# Editing a Minibinder Against the DjlA N-Terminal Domain

Our starting design was a 77-residue, three-helix minibinder set against a largely helical surface of its target, a Spirosoma protein containing a co-chaperone DjlA N-terminal domain.

Target sequence: MAVQDLYMGLGALAYAVAKADGQLHSAESRAIRELLEAEPFGDVARCAFTLKEFHNDSPEEAYQFALRYFEANKRFLDRQRKFHFLRIAHTIADSHNDISDCERALLDRLKADLETL

Starting design: SISFEEVKEKLNKAFDRLLDKIIEKSEEDGDEESSSEDDNEPFRKFFKSQLEEILEKYKKNGNPYALIQLIRELESA

The predicted pose of the binder on its target:
């Protein structure tokens, strides 16, 4: 397993947060891809996000996918990376004007799940 | 005319080029043990399986043109 696999998880997580309230518009997709591109393996994260979008996974399927990849590569997922990924998820949730109840619940889950890795 | 097989071939080529760029970038950035070509085979295989599921979905749709945007996204990387 490789560090790139963490960023595969990050891309899926970004999709789960963005899709949490049911709809993902093209302007949001573009903004999220730009956000992911700034990461060390941004091409991996962006590719994972785009493939999930075309595959049309549910938010829950994408979230579980992300957790699987984080767990499998937890030796590379230190506290600083966990915090950074959580910040990215919050940034995506905030870009929708108001954080929905679904997004808030998902962010709370993410914090708890990352703390148990 | 564009056939599904032609779209499938284009998607696979675009994806292979993207993965090769990702692998090359990893090797330049630190020469980490995880950067070798053999170490990237599992994630290449996974992305290929995702692509196959997308292709099957749009094949049942009968509309290969819907995948043009995905091709553009893969080629823009």

Everything here, structures and binding effects alike, was computed rather than measured and could be mistaken.

The binder's first helix lay against target Asp43, Val44, Cys47 and Leu51. Its second brought three phenylalanines to target Met8 and neighbouring residues, then ran toward target Phe54 and His55. Its third reached target Phe54, Arg33 and Arg46. All edits were made in the binder.

## Round 1: E53R, L70A, E73L

The predicted binding call for E53R, L70A and E73L was a loss. In the starting design, Glu53 hydrogen-bonded to target His55, Leu70 packed against target Phe54, and Glu73 formed a salt bridge with target Arg33. The variant could not be placed reliably, perhaps because it gave up two acidic partners and a hydrophobic contact at once.

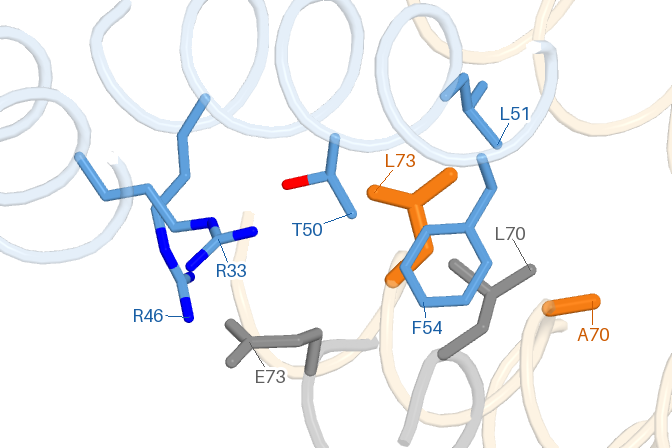
E73L and L70A on the earlier pose near target Arg33 and Phe54, with old side chains gray, new ones orange and target residues blue. Only one of the repeated predictions is pictured each time, with dashes for its possible hydrogen bonds; only those that persist from model to model count as bonds in the text.

## Round 2: L18F, S34E

For L18F and S34E, the computed change in binding was essentially none. Phe18 kept leucine's contact with target Cys47 and added target Asp43, which also gained a salt bridge from binder Lys25. However, Glu34 lost serine's contact with target Ala2, and binder Phe15 left Cys47. These shifts may have cancelled, and the starting design remained the current lead.

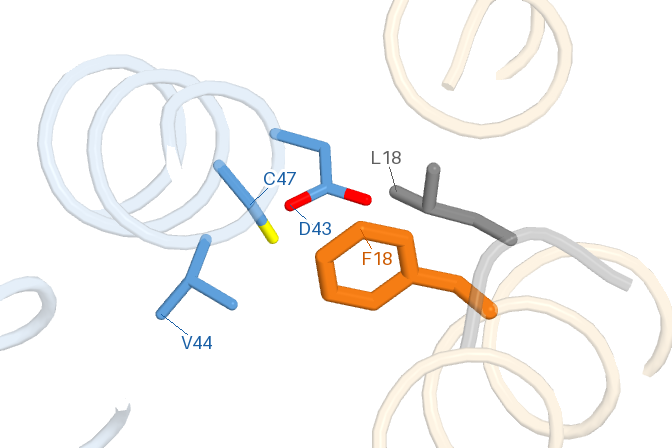
L18F beside target Asp43, Val44 and Cys47.

## Round 3: I22E, S26I

I22E and S26I made predicted binding weaker. Ile22 had rested on target Asp43 and Val44, while Ser26 hydrogen-bonded to target Gln4. No dependable pose emerged. Glutamate could have been repelled by Asp43, and isoleucine had no hydroxyl to offer Gln4.

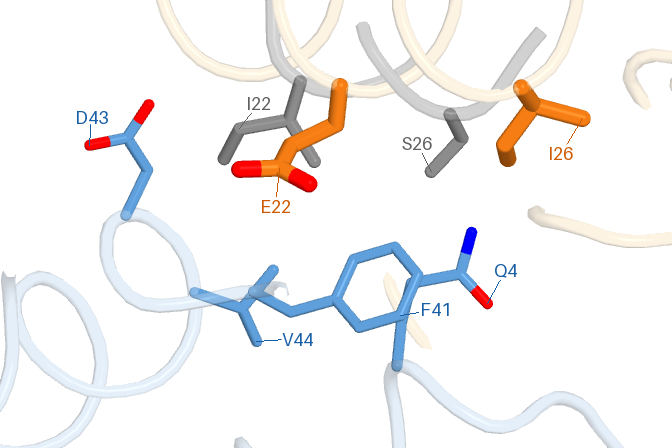
I22E and S26I on the earlier pose, near target Gln4, Asp43 and Val44.

## Round 4: S34L, F46I

Put simply, S34L and F46I made the binder stick less tightly in the model. Ser34 had touched target Ala2 from a loop, and Phe46 had packed against target Met8 and Phe65. The variant's placement was uncertain, but isoleucine may have covered that hydrophobic pair less well than a broad ring.

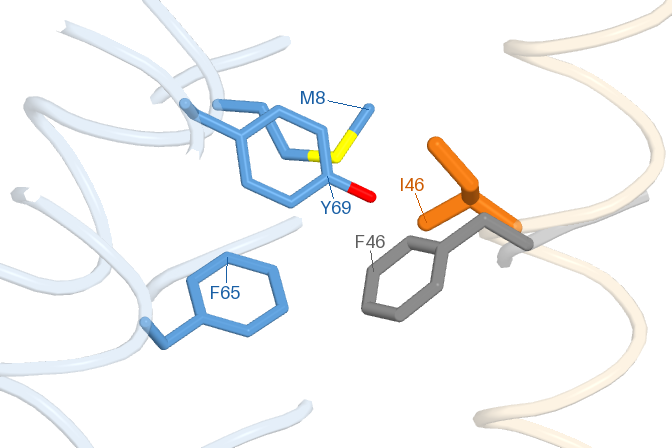
F46I on the earlier pose, by target Met8, Phe65 and Tyr69.

## Round 5: I22V, E53I

The computed verdict on I22V and E53I was a loss of binding. Valine shortened the side chain facing target Asp43 and Val44, and isoleucine could not reproduce Glu53's hydrogen bond to target His55. Either might explain why no convincing complex appeared.

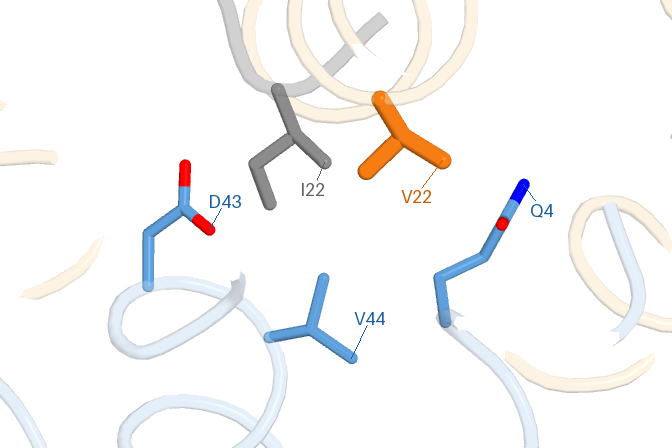
I22V near target Gln4, Asp43 and Val44.

## Round 6: I22L, Q69V

With I22L and Q69V, expected affinity decreased, and the pose was again unresolved. Leucine kept the size of Ile22 but changed its branching beside target Asp43 and Val44. Valine, shorter than Gln69 and less suited to a helix, may have fallen short of target Phe54.

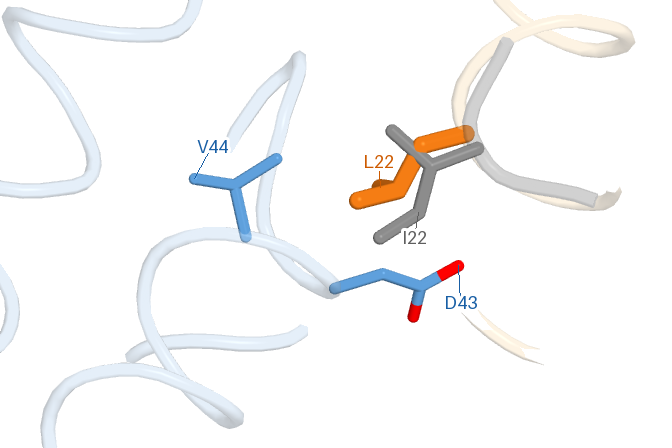
I22L on the earlier pose, beside target Asp43 and Val44.

## Round 7: F43M, A66K, A77Q

F43M, A66K and A77Q made predicted binding much stronger. In the second helix, Met43 kept phenylalanine's contact with target Met8 and also reached target Val44, although binder Ile22 lost that residue. At the binder's C-terminus, Ala77 had only grazed target Arg46, whereas Gln77 packed against it and hydrogen-bonded to target Thr50. Lys66, like alanine before it, merely brushed target Phe54.

Methionine's flexibility and glutamine's polar reach were plausible contributors, though neither was tested alone. All three edits went into the current lead.

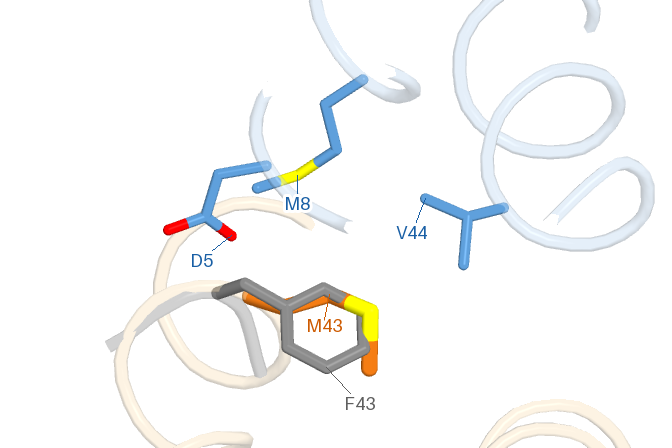
F43M among target Asp5, Met8 and Val44.

## Round 8: F15Y, L70F

In plain terms, F15Y and L70F were predicted to make the binder hold on far less tightly, with no trustworthy pose. Phe15 had been skimming target Cys47 and Leu51, a nonpolar setting that may not have suited tyrosine's hydroxyl. Phenylalanine at 70 could have crowded the space where leucine met target Phe54.

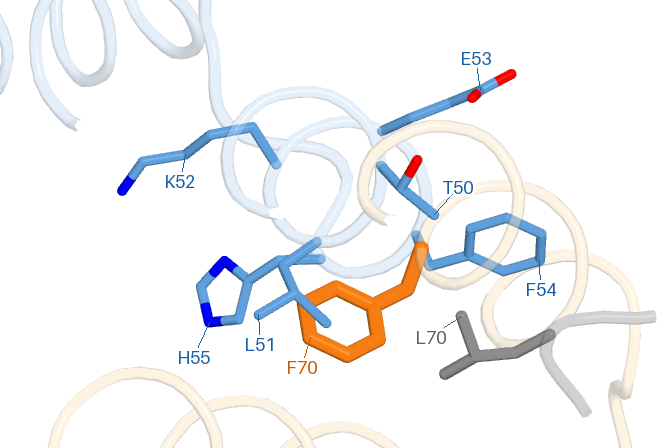
L70F on the earlier pose, near target Thr50, Leu51 and Phe54.

## Round 9: F46Y, I54Q, K57M

The modelled binding call for F46Y, I54Q and K57M was a large loss. The edits put a hydroxyl where Phe46 met target Met8 and Phe65, and an amide where Ile54 met target Leu51, Phe54 and His55. They also removed the amine through which Lys57 hydrogen-bonded to the His55 backbone. The variant found no clear placement, possibly because polarity was mismatched at all three sites.

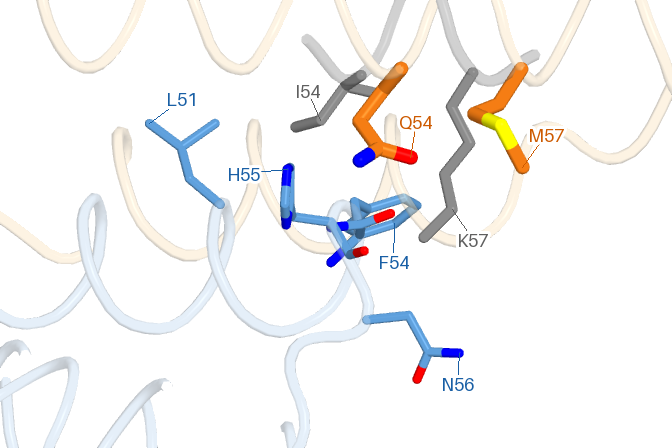
I54Q and K57M on the earlier pose, by target Leu51, Phe54, His55 and Asn56.

## Round 10: P42V, K66W

For P42V and K66W, predicted binding dropped sharply. Pro42 had made no lasting target contact and Lys66 only a glancing one with target Phe54, so contacts explained little, and the new pose was unreliable. Proline may have helped shape the start of the second helix, or tryptophan may have been too bulky.

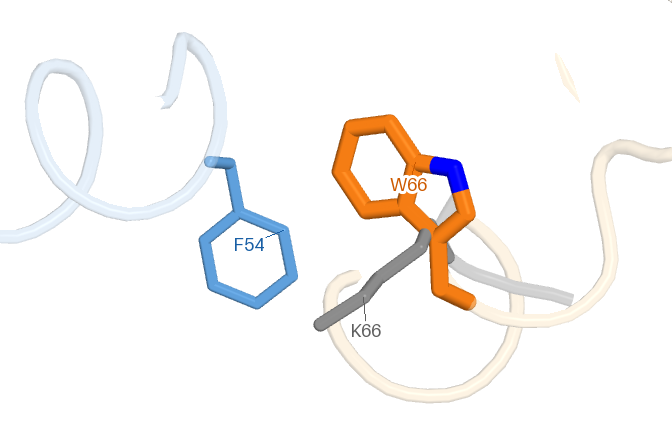
K66W on the earlier pose, next to target Phe54.

## Round 11: F47S, L51I

F47S and L51I made computed binding much weaker, leaving no credible pose. Binder Phe47 had spanned target Met8, Cys47, Ala48 and Leu51, while binder Leu51 had hardly reached the target's own Leu51. Replacing that central ring with small, polar serine was the likelier cause, since it would leave a hydrophobic patch uncovered.

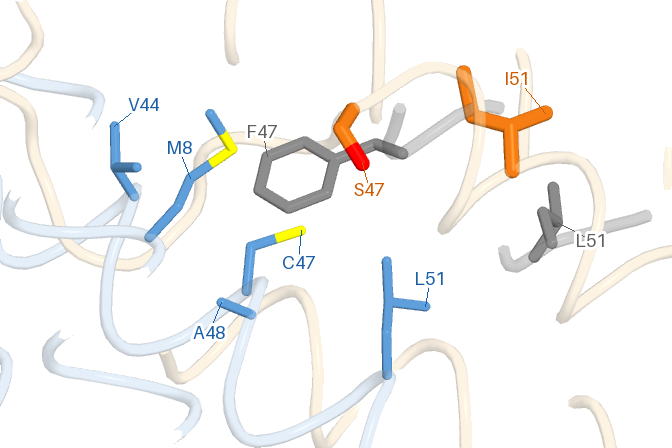
F47S and L51I on the earlier pose, facing target Met8, Val44, Cys47, Ala48 and Leu51.

## Round 12: I54V, Y65E

Simply put, I54V and Y65E left the binder sticking far less tightly in the prediction. Val54 still met target Phe54 and His55 but, one carbon shorter than isoleucine, lost target Leu51. That gap may have mattered. Position 65 made no consistent target contact before or after, though glutamate could have affected the binder's own fold.

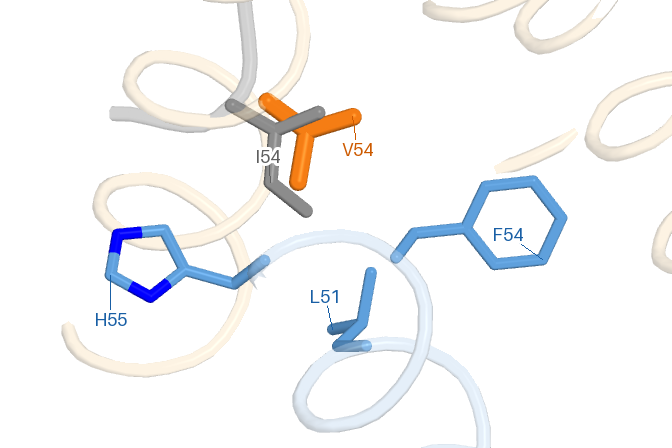
I54V against target Leu51, Phe54 and His55.

## Round 13: Q50Y, L70Y

For Q50Y and L70Y, the predicted verdict on binding was a heavy loss. Gln50 had lain against target Leu51 and His55, and Leu70 against target Phe54. The complex could not be modelled with confidence; two rigid rings may have overfilled this region.

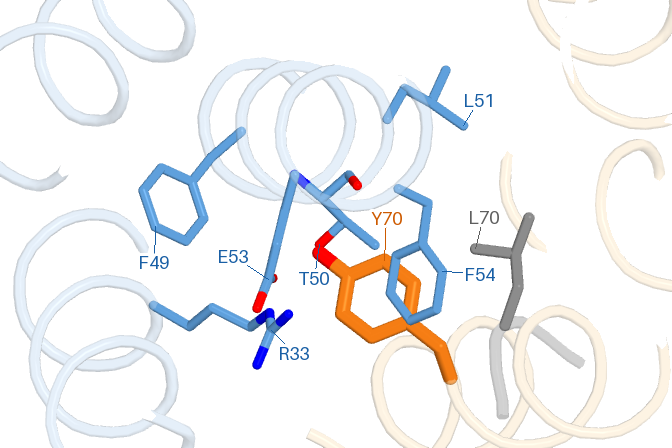
L70Y on the earlier pose, near target Arg33, Thr50 and Phe54.

## Round 14: F46I, L70W

With F46I and L70W, the expected change in binding was a steep decrease, with no settled pose. The pair removed the ring facing target Met8 and Phe65 and added a large one beside target Phe54. Both smaller and larger replacements for Leu70 had now accompanied losses, suggesting a close fit, though other edits were always present.

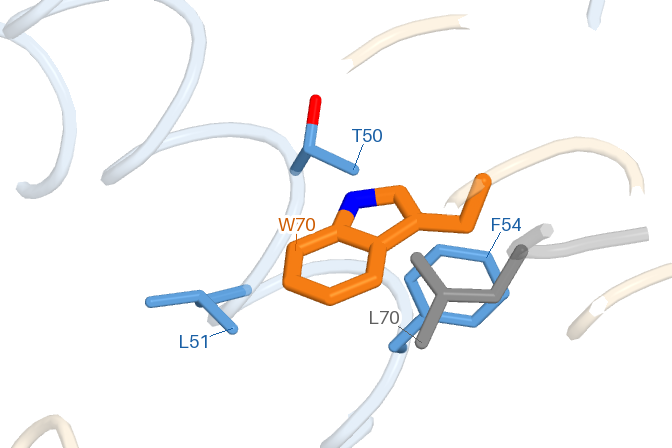
L70W near target Thr50, Leu51 and Phe54.

## Round 15: L51E, E73D

L51E and E73D made modelled binding far weaker, and the binder adopted a different pose. Glu73 had packed against target Arg33 and Thr50 and formed a salt bridge with Arg33. Neither Asp73 nor Glu51 held a stable target contact. Aspartate may have been too short despite its matching charge, or a charge at 51, formerly at the edge of target Leu51, may have disturbed the binder's packing.

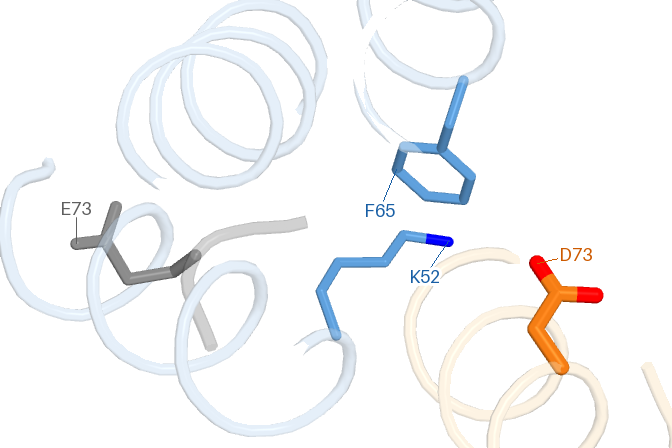
E73D with the old binder laid onto the new pose, near target Lys52 and Phe65.

## Round 16: S34H, Q69E

Put simply, S34H and Q69E were predicted to make the binder stick more tightly. Ser34 had faintly touched target Ala2 and Gln4, while His34 made no persistent contact. Glu69 packed against target Phe54, as the similarly sized glutamine had. The contacts did not explain the gain. Both edits joined the current lead.

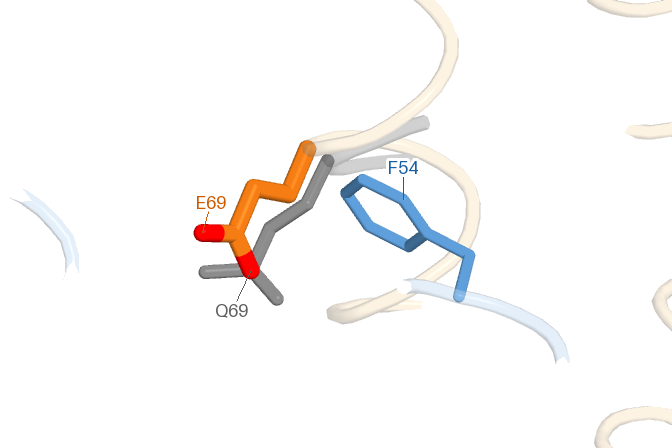
Q69E beside target Phe54.

## Round 17: F15L, L55I

The predicted binding call for F15L and L55I was a gain. In the current lead, Phe15 had packed against target Cys47 and Leu51, whereas Leu15 only brushed Cys47. Position 55 stayed out of regular contact with the target. Meanwhile, binder Leu18 gained packing on Cys47, and binder Lys66 on target Phe54. The smaller residue at 15 may have let the helices settle more closely, although L55I could also have contributed. Both edits were kept.

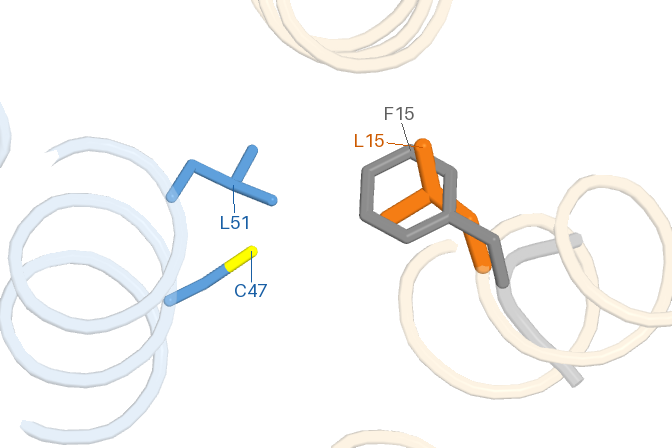
F15L near target Cys47 and Leu51.

## What this target wants

The best design overall carried F15L, S34H, F43M, L55I, A66K, Q69E and A77Q. Its interface was confidently modelled, and its predicted binding was far better than that of the starting design.

Final design: SISFEEVKEKLNKALDRLLDKIIEKSEEDGDEEHSSEDDNEPMRKFFKSQLEEIIEKYKKNGNPYKLIELIRELESQ

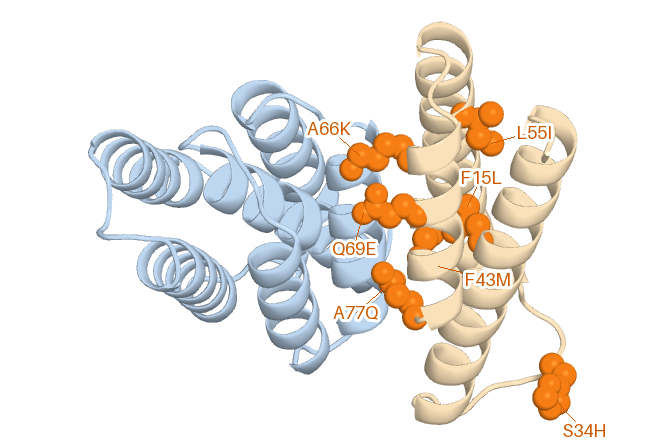
The final complex, with the target pale blue, the binder pale orange and side chains that differ from the start as orange spheres.

The predictions favor a hydrophobic centre on the binder's second helix: flexible Met43 and aromatic Phe46 and Phe47 over the target patch around Met8, Val44 and Cys47, with Ile54 long enough to reach target Leu51. Binder Leu18 and Ile22 support this from the first helix, while Leu70, Lys66 and Glu69 pack around target Phe54.

Around that centre, they favor polar side chains with enough reach: binder Glu73 to target Arg33, Gln77 to Thr50, Glu53 and Lys57 to His55, Tyr58 to the Phe54 backbone, and Asn40 to Gln4.

Because edits always came in groups, the warnings are inferences. The predictions argue against shrinking binder positions 46, 47 or 54, or making them polar, and against replacing Ile22, shortening Glu73 or stripping away polar partners. They also disfavor large rings at binder positions 50, 66 and 70, where leaner side chains appeared to fit better.